The target was a DUF6314 domain-containing protein from Arthrobacter.

Target sequence: MDETAPGSLGVEDPIAFLTGVWWTERRLLDRASGISGTFSGLTTFTPDSDGLAWVEEGTACWPHFQAPASRTYRVSAVGATMIVRFPDQRVLCRLDLRSGQAQDVHGCPLDTYRVAFHIRAADAIEYSWDVTGPAKDHFLSTRLTRLR

Starting minibinder sequence: MRVVIVDEDDKNYLEKAKEELLKNATEEEKEAIEEYIDELSKLPLEEIKKQYLGKFMTGPGEGEDSELHLSVDEIIEDGKKKLVFALMPRSLI

Predicted structure:
Amino acid sequence: MDETAPGSLGVEDPIAFLTGVWWTERRLLDRASGISGTFSGLTTFTPDSDGLAWVEEGTACWPHFQAPASRTYRVSAVGATMIVRFPDQRVLCRLDLRSGQAQDVHGCPLDTYRVAFHIRAADAIEYSWDVTGPAKDHFLSTRLTRLR
Amino acid sequence: MRVVIVDEDDKNYLEKAKEELLKNATEEEKEAIEEYIDELSKLPLEEIKKQYLGKFMTGPGEGEDSELHLSVDEIIEDGKKKLVFALMPRSLI
């Protein structure tokens, strides 16, 4: 399906589309405690021989503390489907970007991670993670704005 | 996540932080808390501040991929210095 919903941009080549540097704003809600936090910084998708290195670097802010935070993933593609992996190569999710919107579920033994990924425009991505488990109950909402 | 605030000038600040972090902790959380607090207990407060203030501690052998991380920060509340310990799942970092 190549049909794009209003306010969405379909992408046929995830590697080419993502490559670059994006300003990152994230809101984090820990539903178990009711405490909210933010993250702001940069997300960089850098091509290499196997796809993209997805690197986030910035500052996490919570009530009463803040700290530098970073996160790394790997991205490869099969057609319009981006495959996101942890650094150890385990698959985190598969997202078909042809319509500009995709969802997936990643199951760990005890936890469930639900991702919704939305390409709003050539320079705007929004995505969320909804995480539930015995010790986890939180929601992360991220907005990426292309810088280059 | 678990957040604990203790007085910086309390000689027992680490033990108090440990006790509070362990309240209702899962077995996985308990293991991580014990490990991180043990690591900090080997250092005087000034070294803890030099090495860890405003940073996330990572587990041995897994580094950034550790499921749980401990942060240490310093705030001023009513003119008093306090330490903030937060046990964070990786998904919130």

All structures and binding effects described here were inferred by computation, not measured.

The first round swapped R to K at position 2 and S to V at position 71. The binder's R2, in strand 1, had no lasting contact with the target, while S71, in strand 2, lay against target F65. The pair came out far ahead in the prediction and became the reference, the design on which further swaps were built. K2 stayed out of the interface, and V71 still met F65. Valine plausibly suited the aromatic ring better than a polar serine did, though neither swap was tested alone.

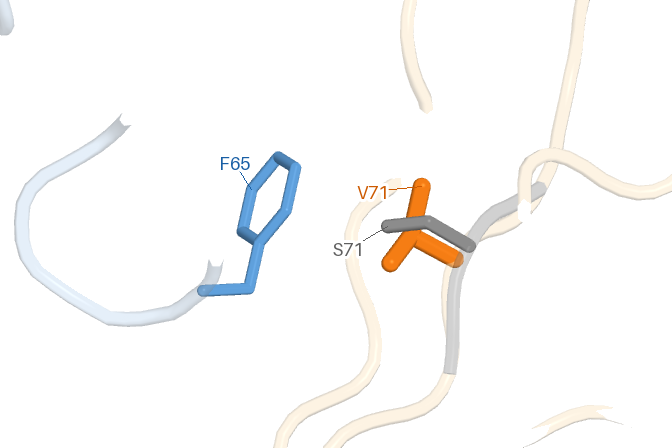
S to V at position 71 beside target F65, with the old side chain gray, the new one orange and the target blue. In every panel, a dashed line is a polar contact in that particular model; the text counts only contacts that most of the models share.

Round 2 swapped F to I at position 56 and L to Q at position 92, both in loops. F56 had rested on target A60, F65 and A67, and L92 on target L28, D30, W62 and H138. The variant was a much poorer predicted binder and was dropped. It could not be placed on the target with confidence, so any cost of losing an aromatic ring and a hydrophobic leucine remained conjecture.

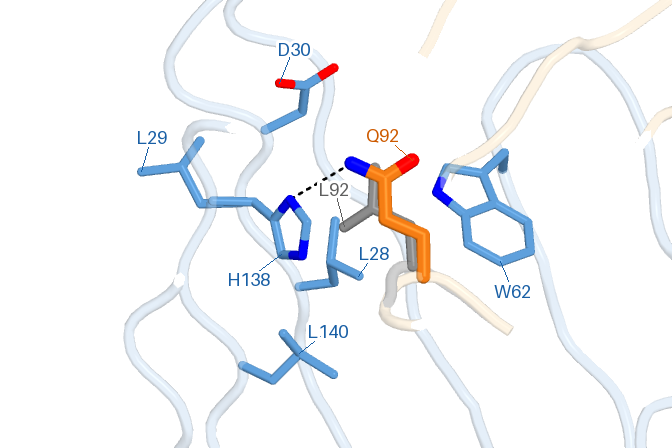
L to Q at position 92, with target L28, D30, W62 and H138.

Round 3 combined V to I at position 71, next to target F65, with L to Y at position 92, among target L28, D30, W62 and H138. This was computed to be strongly unfavorable. Both residues kept their neighbors, and Y92 added hydrogen bonds to D30 and H138. However, the binder shifted, separating its M1 from target I35 and its F56 from target F65. The bulkier side chains may have fitted only at the expense of packing elsewhere.

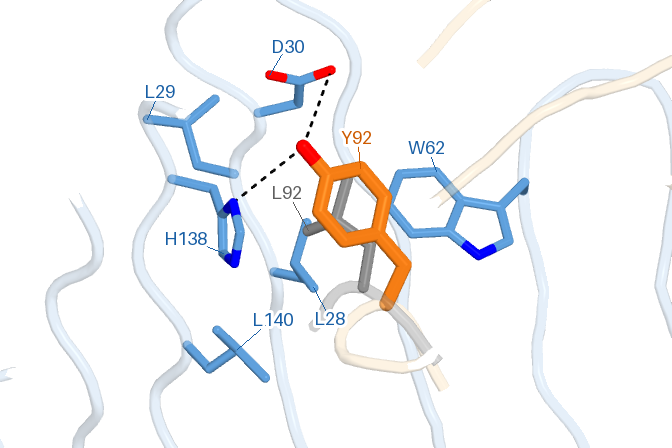
L to Y at position 92, with target L28, D30, W62 and H138.

Round 4 swapped K to P at position 11, a loop site with no regular target partner. Predicted binding was essentially unchanged, and the reference stayed. Proline made no lasting contact either, which probably explained the indifference.

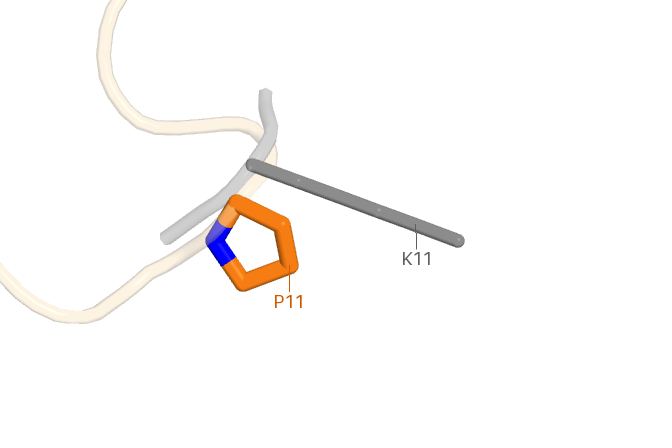
K to P at position 11, with no target residue near enough to draw.

Round 5 swapped F to W at position 56, I to T at position 75 and V to F at position 84. F56 had lain on target A60, F65 and A67, while I75 in strand 2 grazed target H64 and V84 in strand 3 leaned on it. The result was expected to be a far weaker binder. W56 hydrogen-bonded to the backbone of target P68, T75 did so to H64, and F84 reached both H64 and F65. Yet binder A86 and M88 lost F65, suggesting that the larger rings crowded the existing packing.

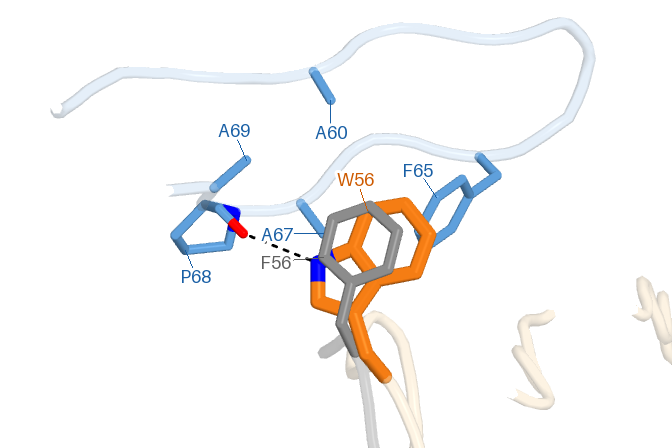
F to W at position 56, with target A60, F65, A67, P68 and A69.

Round 6 swapped D to E at position 38 in helix 2, Q to K at position 51 in helix 3, and H to L at position 69 in strand 2. None of the old residues engaged the target consistently. Together the swaps were predicted to boost binding, and all three entered the reference. The new side chains also stayed clear, but binder R90 gained a hydrogen bond to the backbone of target S70, and binder S91 gained contacts with target Y113 and H138. Other contacts lapsed, including binder F56 with target F65. The benefit was presumably indirect and could not be assigned to one swap.

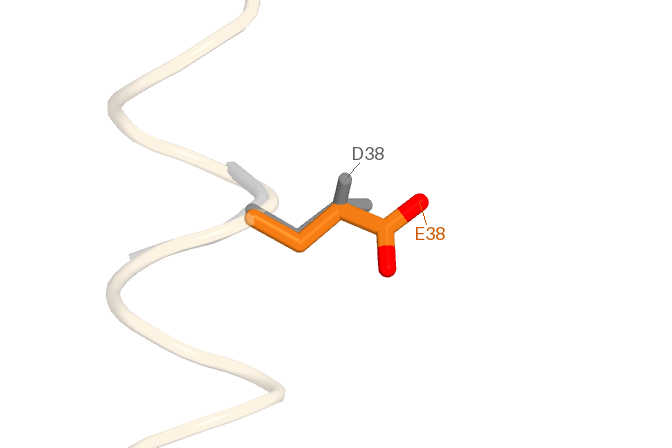
D to E at position 38, with no target residue in drawing range.

Round 7 swapped G to S at position 59, a loop residue without a stable target contact. This gave a better predicted binder and a new reference. S59 found no partner itself, but binder E64 formed a salt bridge with target R71, binder F56 regained target F65, and the positive charge of binder R90 no longer sat close to R71. Serine, being less flexible than glycine, may have steadied the loop in a useful shape.

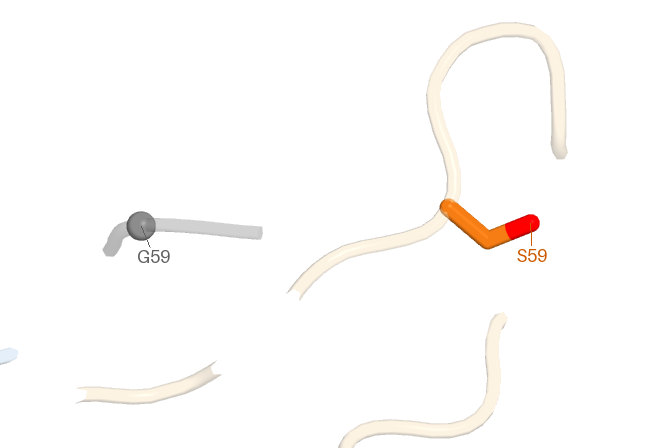
G to S at position 59, with the old binder overlaid on the new pose and no target residue near enough to show.

Round 8 swapped S to Y at position 91, in the binder's tail. The serine had touched target Y113 and hydrogen-bonded to target H138 through both backbone and side chain. This single swap fell far behind in the prediction. Y91 reached further, to target V131 and L140, but its backbone now bonded to target R71 in place of H138, and binder E64 lost its salt bridge to R71. The large ring apparently rearranged the tail, costing more than its added contacts were worth.

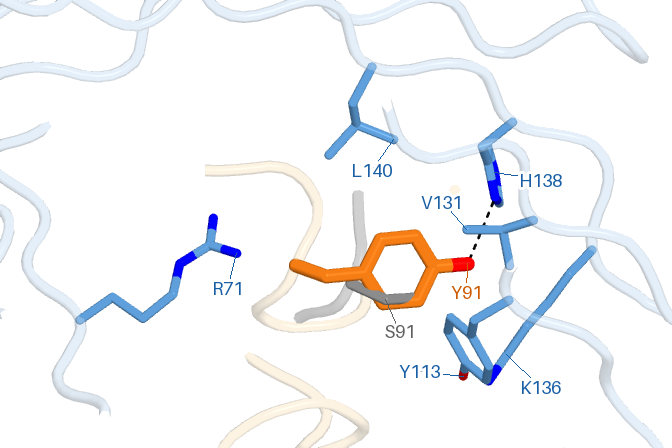
S to Y at position 91, with target R71, Y113, V131, H138 and L140.

Round 9 swapped R to Q at position 90 and L to M at position 92. Binder R90 had hydrogen-bonded to target S70 and R71, and binder L92 had rested on target D30 and H138. The pair was predicted to diminish binding. M92 added target W62, but Q90 lost the bond to S70, and binder E64 parted from target R71 and F86. Those losses may have outweighed the extra packing.

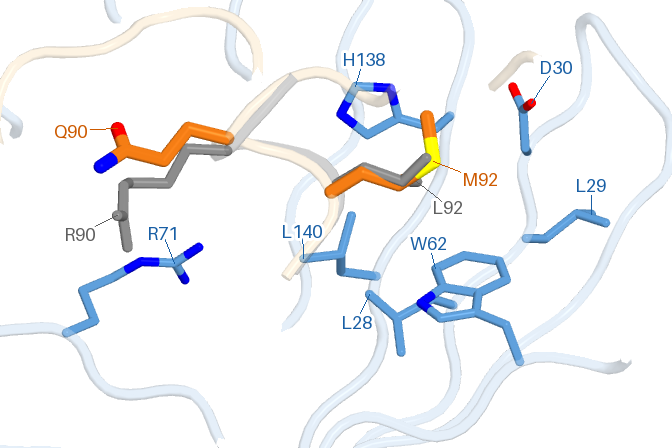
R to Q at position 90 and L to M at position 92, with target D30, W62, R71 and H138.

Round 10 swapped E to K at position 19 in helix 1, which had no persistent target contact. The prediction came out about level, and the swap was not kept. K19 also stayed off the target, so the reversed charge probably had little to act on.

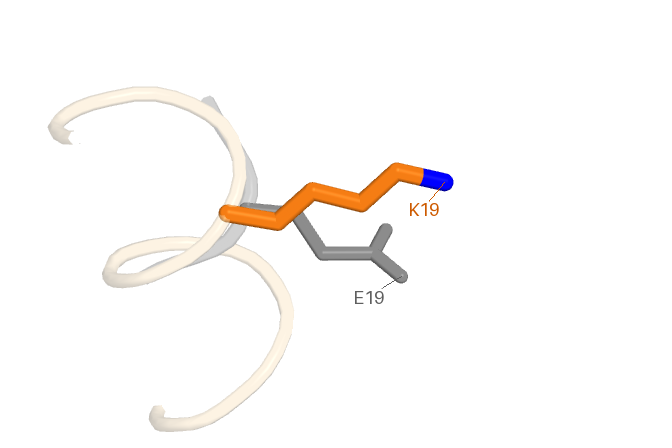
E to K at position 19, with no target residue close enough to appear.

Round 11 swapped M to N at position 1, E to I at position 64 and S to R at position 91. M1 had nestled against target I35, W62 and F65, with its backbone bonded to target D30. E64 had engaged target R71 and F86, and S91 target Y113 and H138. The combination was computed to be highly unfavorable. N1 only brushed the target, I64 lost steady contact, and R91 traded H138 for R71 and L140. With three sites disturbed, any of them could have been responsible.

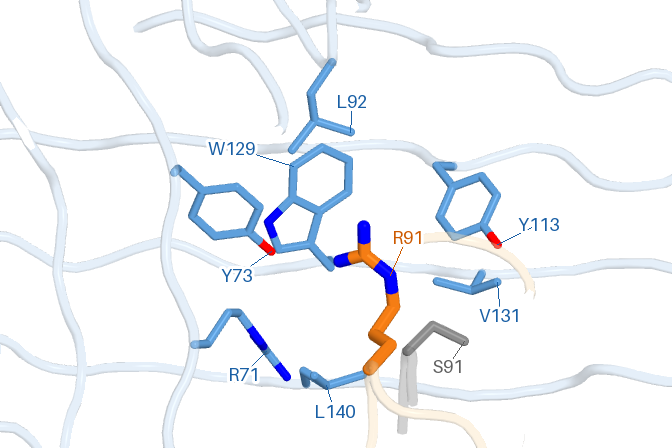
S to R at position 91, with target R71, Y113 and L140 among its neighbors.

Round 12 swapped G to S at position 54, E to Y at position 64 and P to D at position 89. Loop residue G54 had skimmed target Q66, A67 and P68, E64 had met target R71 and F86, and P89 in strand 3 had touched target K136. A much weaker binder was expected from these swaps. D89 formed a salt bridge with K136, but Y64 moved to target C108 and L110, and the pose shifted, taking binder F56 off target F65 and A67. The new charge pair seemingly could not repay those losses.

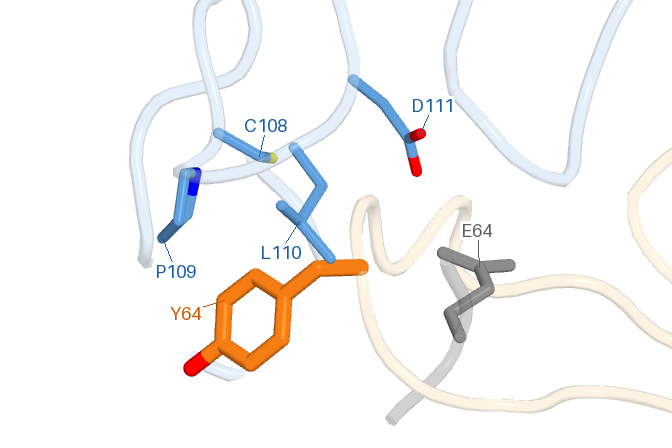
E to Y at position 64 near target C108 and L110, with the old binder overlaid on the new pose.

Round 13 paired E to D at position 64, the partner of target R71 and F86, with P to D at position 89, beside target K136. It came out far behind in the prediction. D89 again bridged to K136, but D64 held no steady contact, and binder D65 lost target R90, H106 and C108. Aspartate kept the charge but may have been too short to reach R71, although removing the proline could also have hurt.

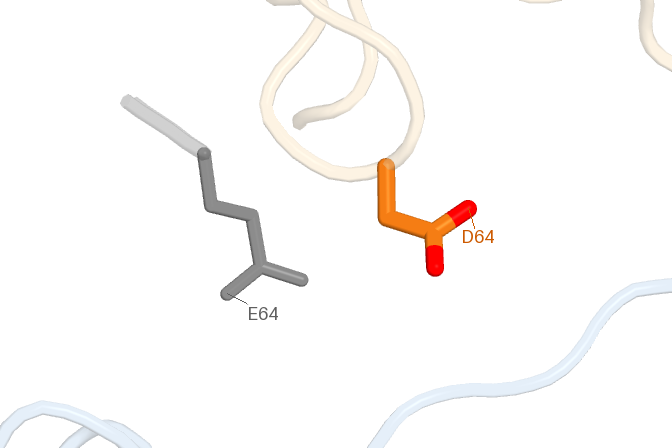
E to D at position 64, with the old binder overlaid on the new pose and no target residue in range.

Round 14 swapped M to E at position 1 and E to M at position 64. M1 had lain on target I35, W62 and F65, and E64 on target R71 and F86. The exchange was predicted to diminish binding sharply. E1 lost F65 and put its negative charge near target D30, while M64 touched only target A69 and binder D65 lost several partners. Charge repulsion and the missing salt bridges were both likely contributors.

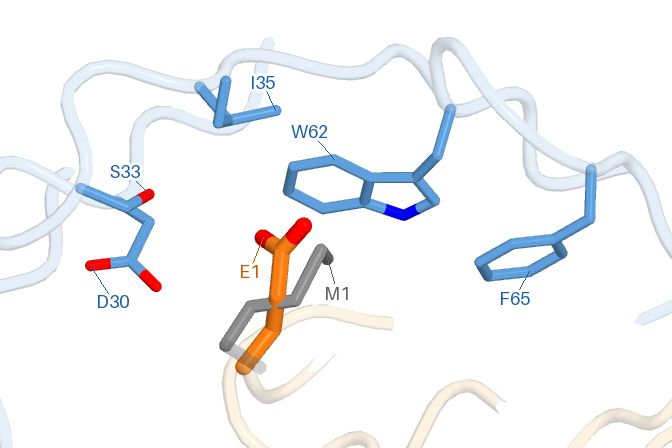
M to E at position 1, with target D30, S33, I35, W62 and F65.

Round 15 swapped V to I at position 3, E to D at position 64 and L to G at position 92. V3, in strand 1, had contacted target H64, E64 target R71 and F86, and L92 target D30 and H138. The outcome was a poorer predicted binder. I3 moved to target I35, while D64 and G92 made only glancing contact, probably because they lacked the reach of the residues they replaced.

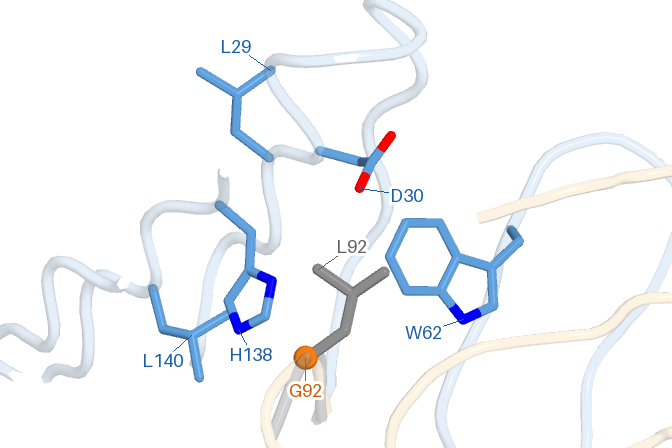
L to G at position 92, with target D30, W62, H138 and L140.

Round 16 swapped D to Y at position 73, L to K at position 92 and I to Y at position 93. D73, in strand 2, had adjoined target F65, L92 had met target D30 and H138, and the backbone of I93 had bonded to target R26. These swaps were computed to be unfavorable. The binder adopted a different pose, with Y73 on a patch around target W23 and L42, Y93 on target C61, and K92 disengaged. The new residues may have been incompatible with the original fit.

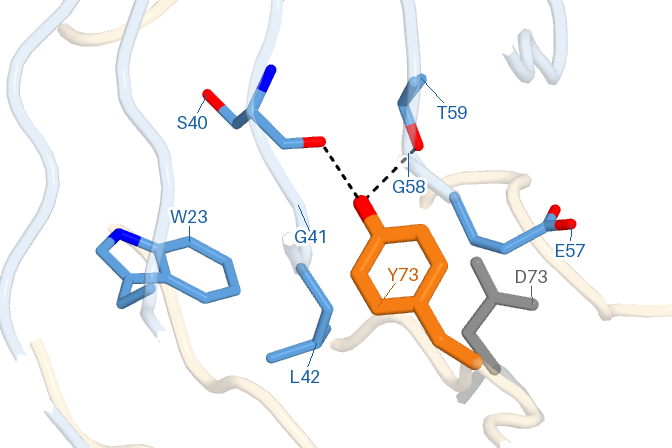
D to Y at position 73 near target W23, L42, E57 and T59, with the old binder overlaid on the new pose.

Round 17 swapped V to I at position 71, A to S at position 86 and S to V at position 91. Strand residues V71 and A86 had both touched target F65, and S91 had engaged target Y113 and H138. The variant was expected to be a much weaker binder. I71 and S86 stayed on F65, but V91 exchanged its partners for target R71 and L140, and binder E64 stopped packing against R71. As with tyrosine and arginine, a larger residue at 91 seemed to rearrange the tail, though the other swaps may have shared the cost.

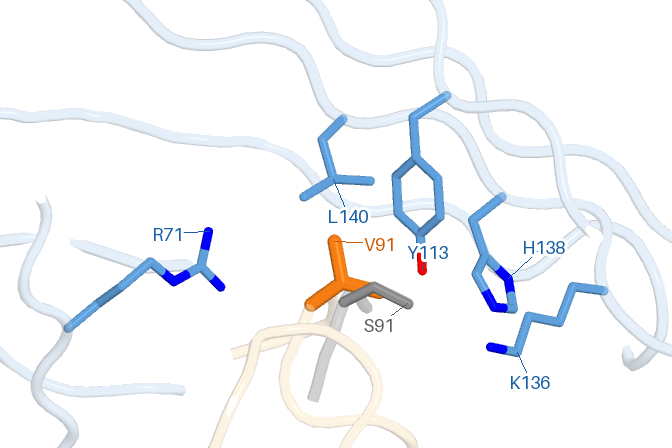
S to V at position 91, with target R71, Y113, H138 and L140.

The best design was the reference from round 7, which came out far ahead of the start in the prediction and had a confidently modelled interface. It carried R to K at position 2, D to E at position 38, Q to K at position 51, G to S at position 59, H to L at position 69 and S to V at position 71.

Final sequence: MKVVIVDEDDKNYLEKAKEELLKNATEEEKEAIEEYIEELSKLPLEEIKKKYLGKFMTSPGEGEDSELLLVVDEIIEDGKKKLVFALMPRSLI

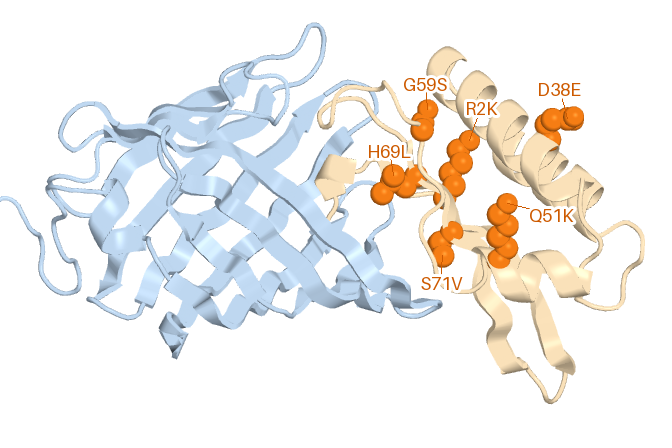
The final complex, with the target pale blue, the binder pale orange and the side chains changed from the start as orange spheres.

Against this target, the predictions favored a close-fitting, mostly hydrophobic surface around target F65, supplied by binder M1, F56, V71, A86 and M88, with binder V3, I5 and V84 on target H64. They also favored an acidic loop, with binder E64 paired to target R71 and binder D65 to target R90. In the binder's tail, they preferred R90 bonded to target S70 and R71, a small hydrogen-bonding serine at 91 against target H138, and leucine at 92 on target D30 and H138. Swaps outside the interface, such as G to S at position 59, could help too.

The predictions disfavored designs with extra bulk at 91 or around target F65, a polar residue at 1, aspartate at 89, or any tested replacement at 64 or 92. Among these, only tyrosine at 91 was tested alone, so the other warnings rested on combinations. Repeatedly, new contacts failed to improve predicted binding when established ones were lost alongside them.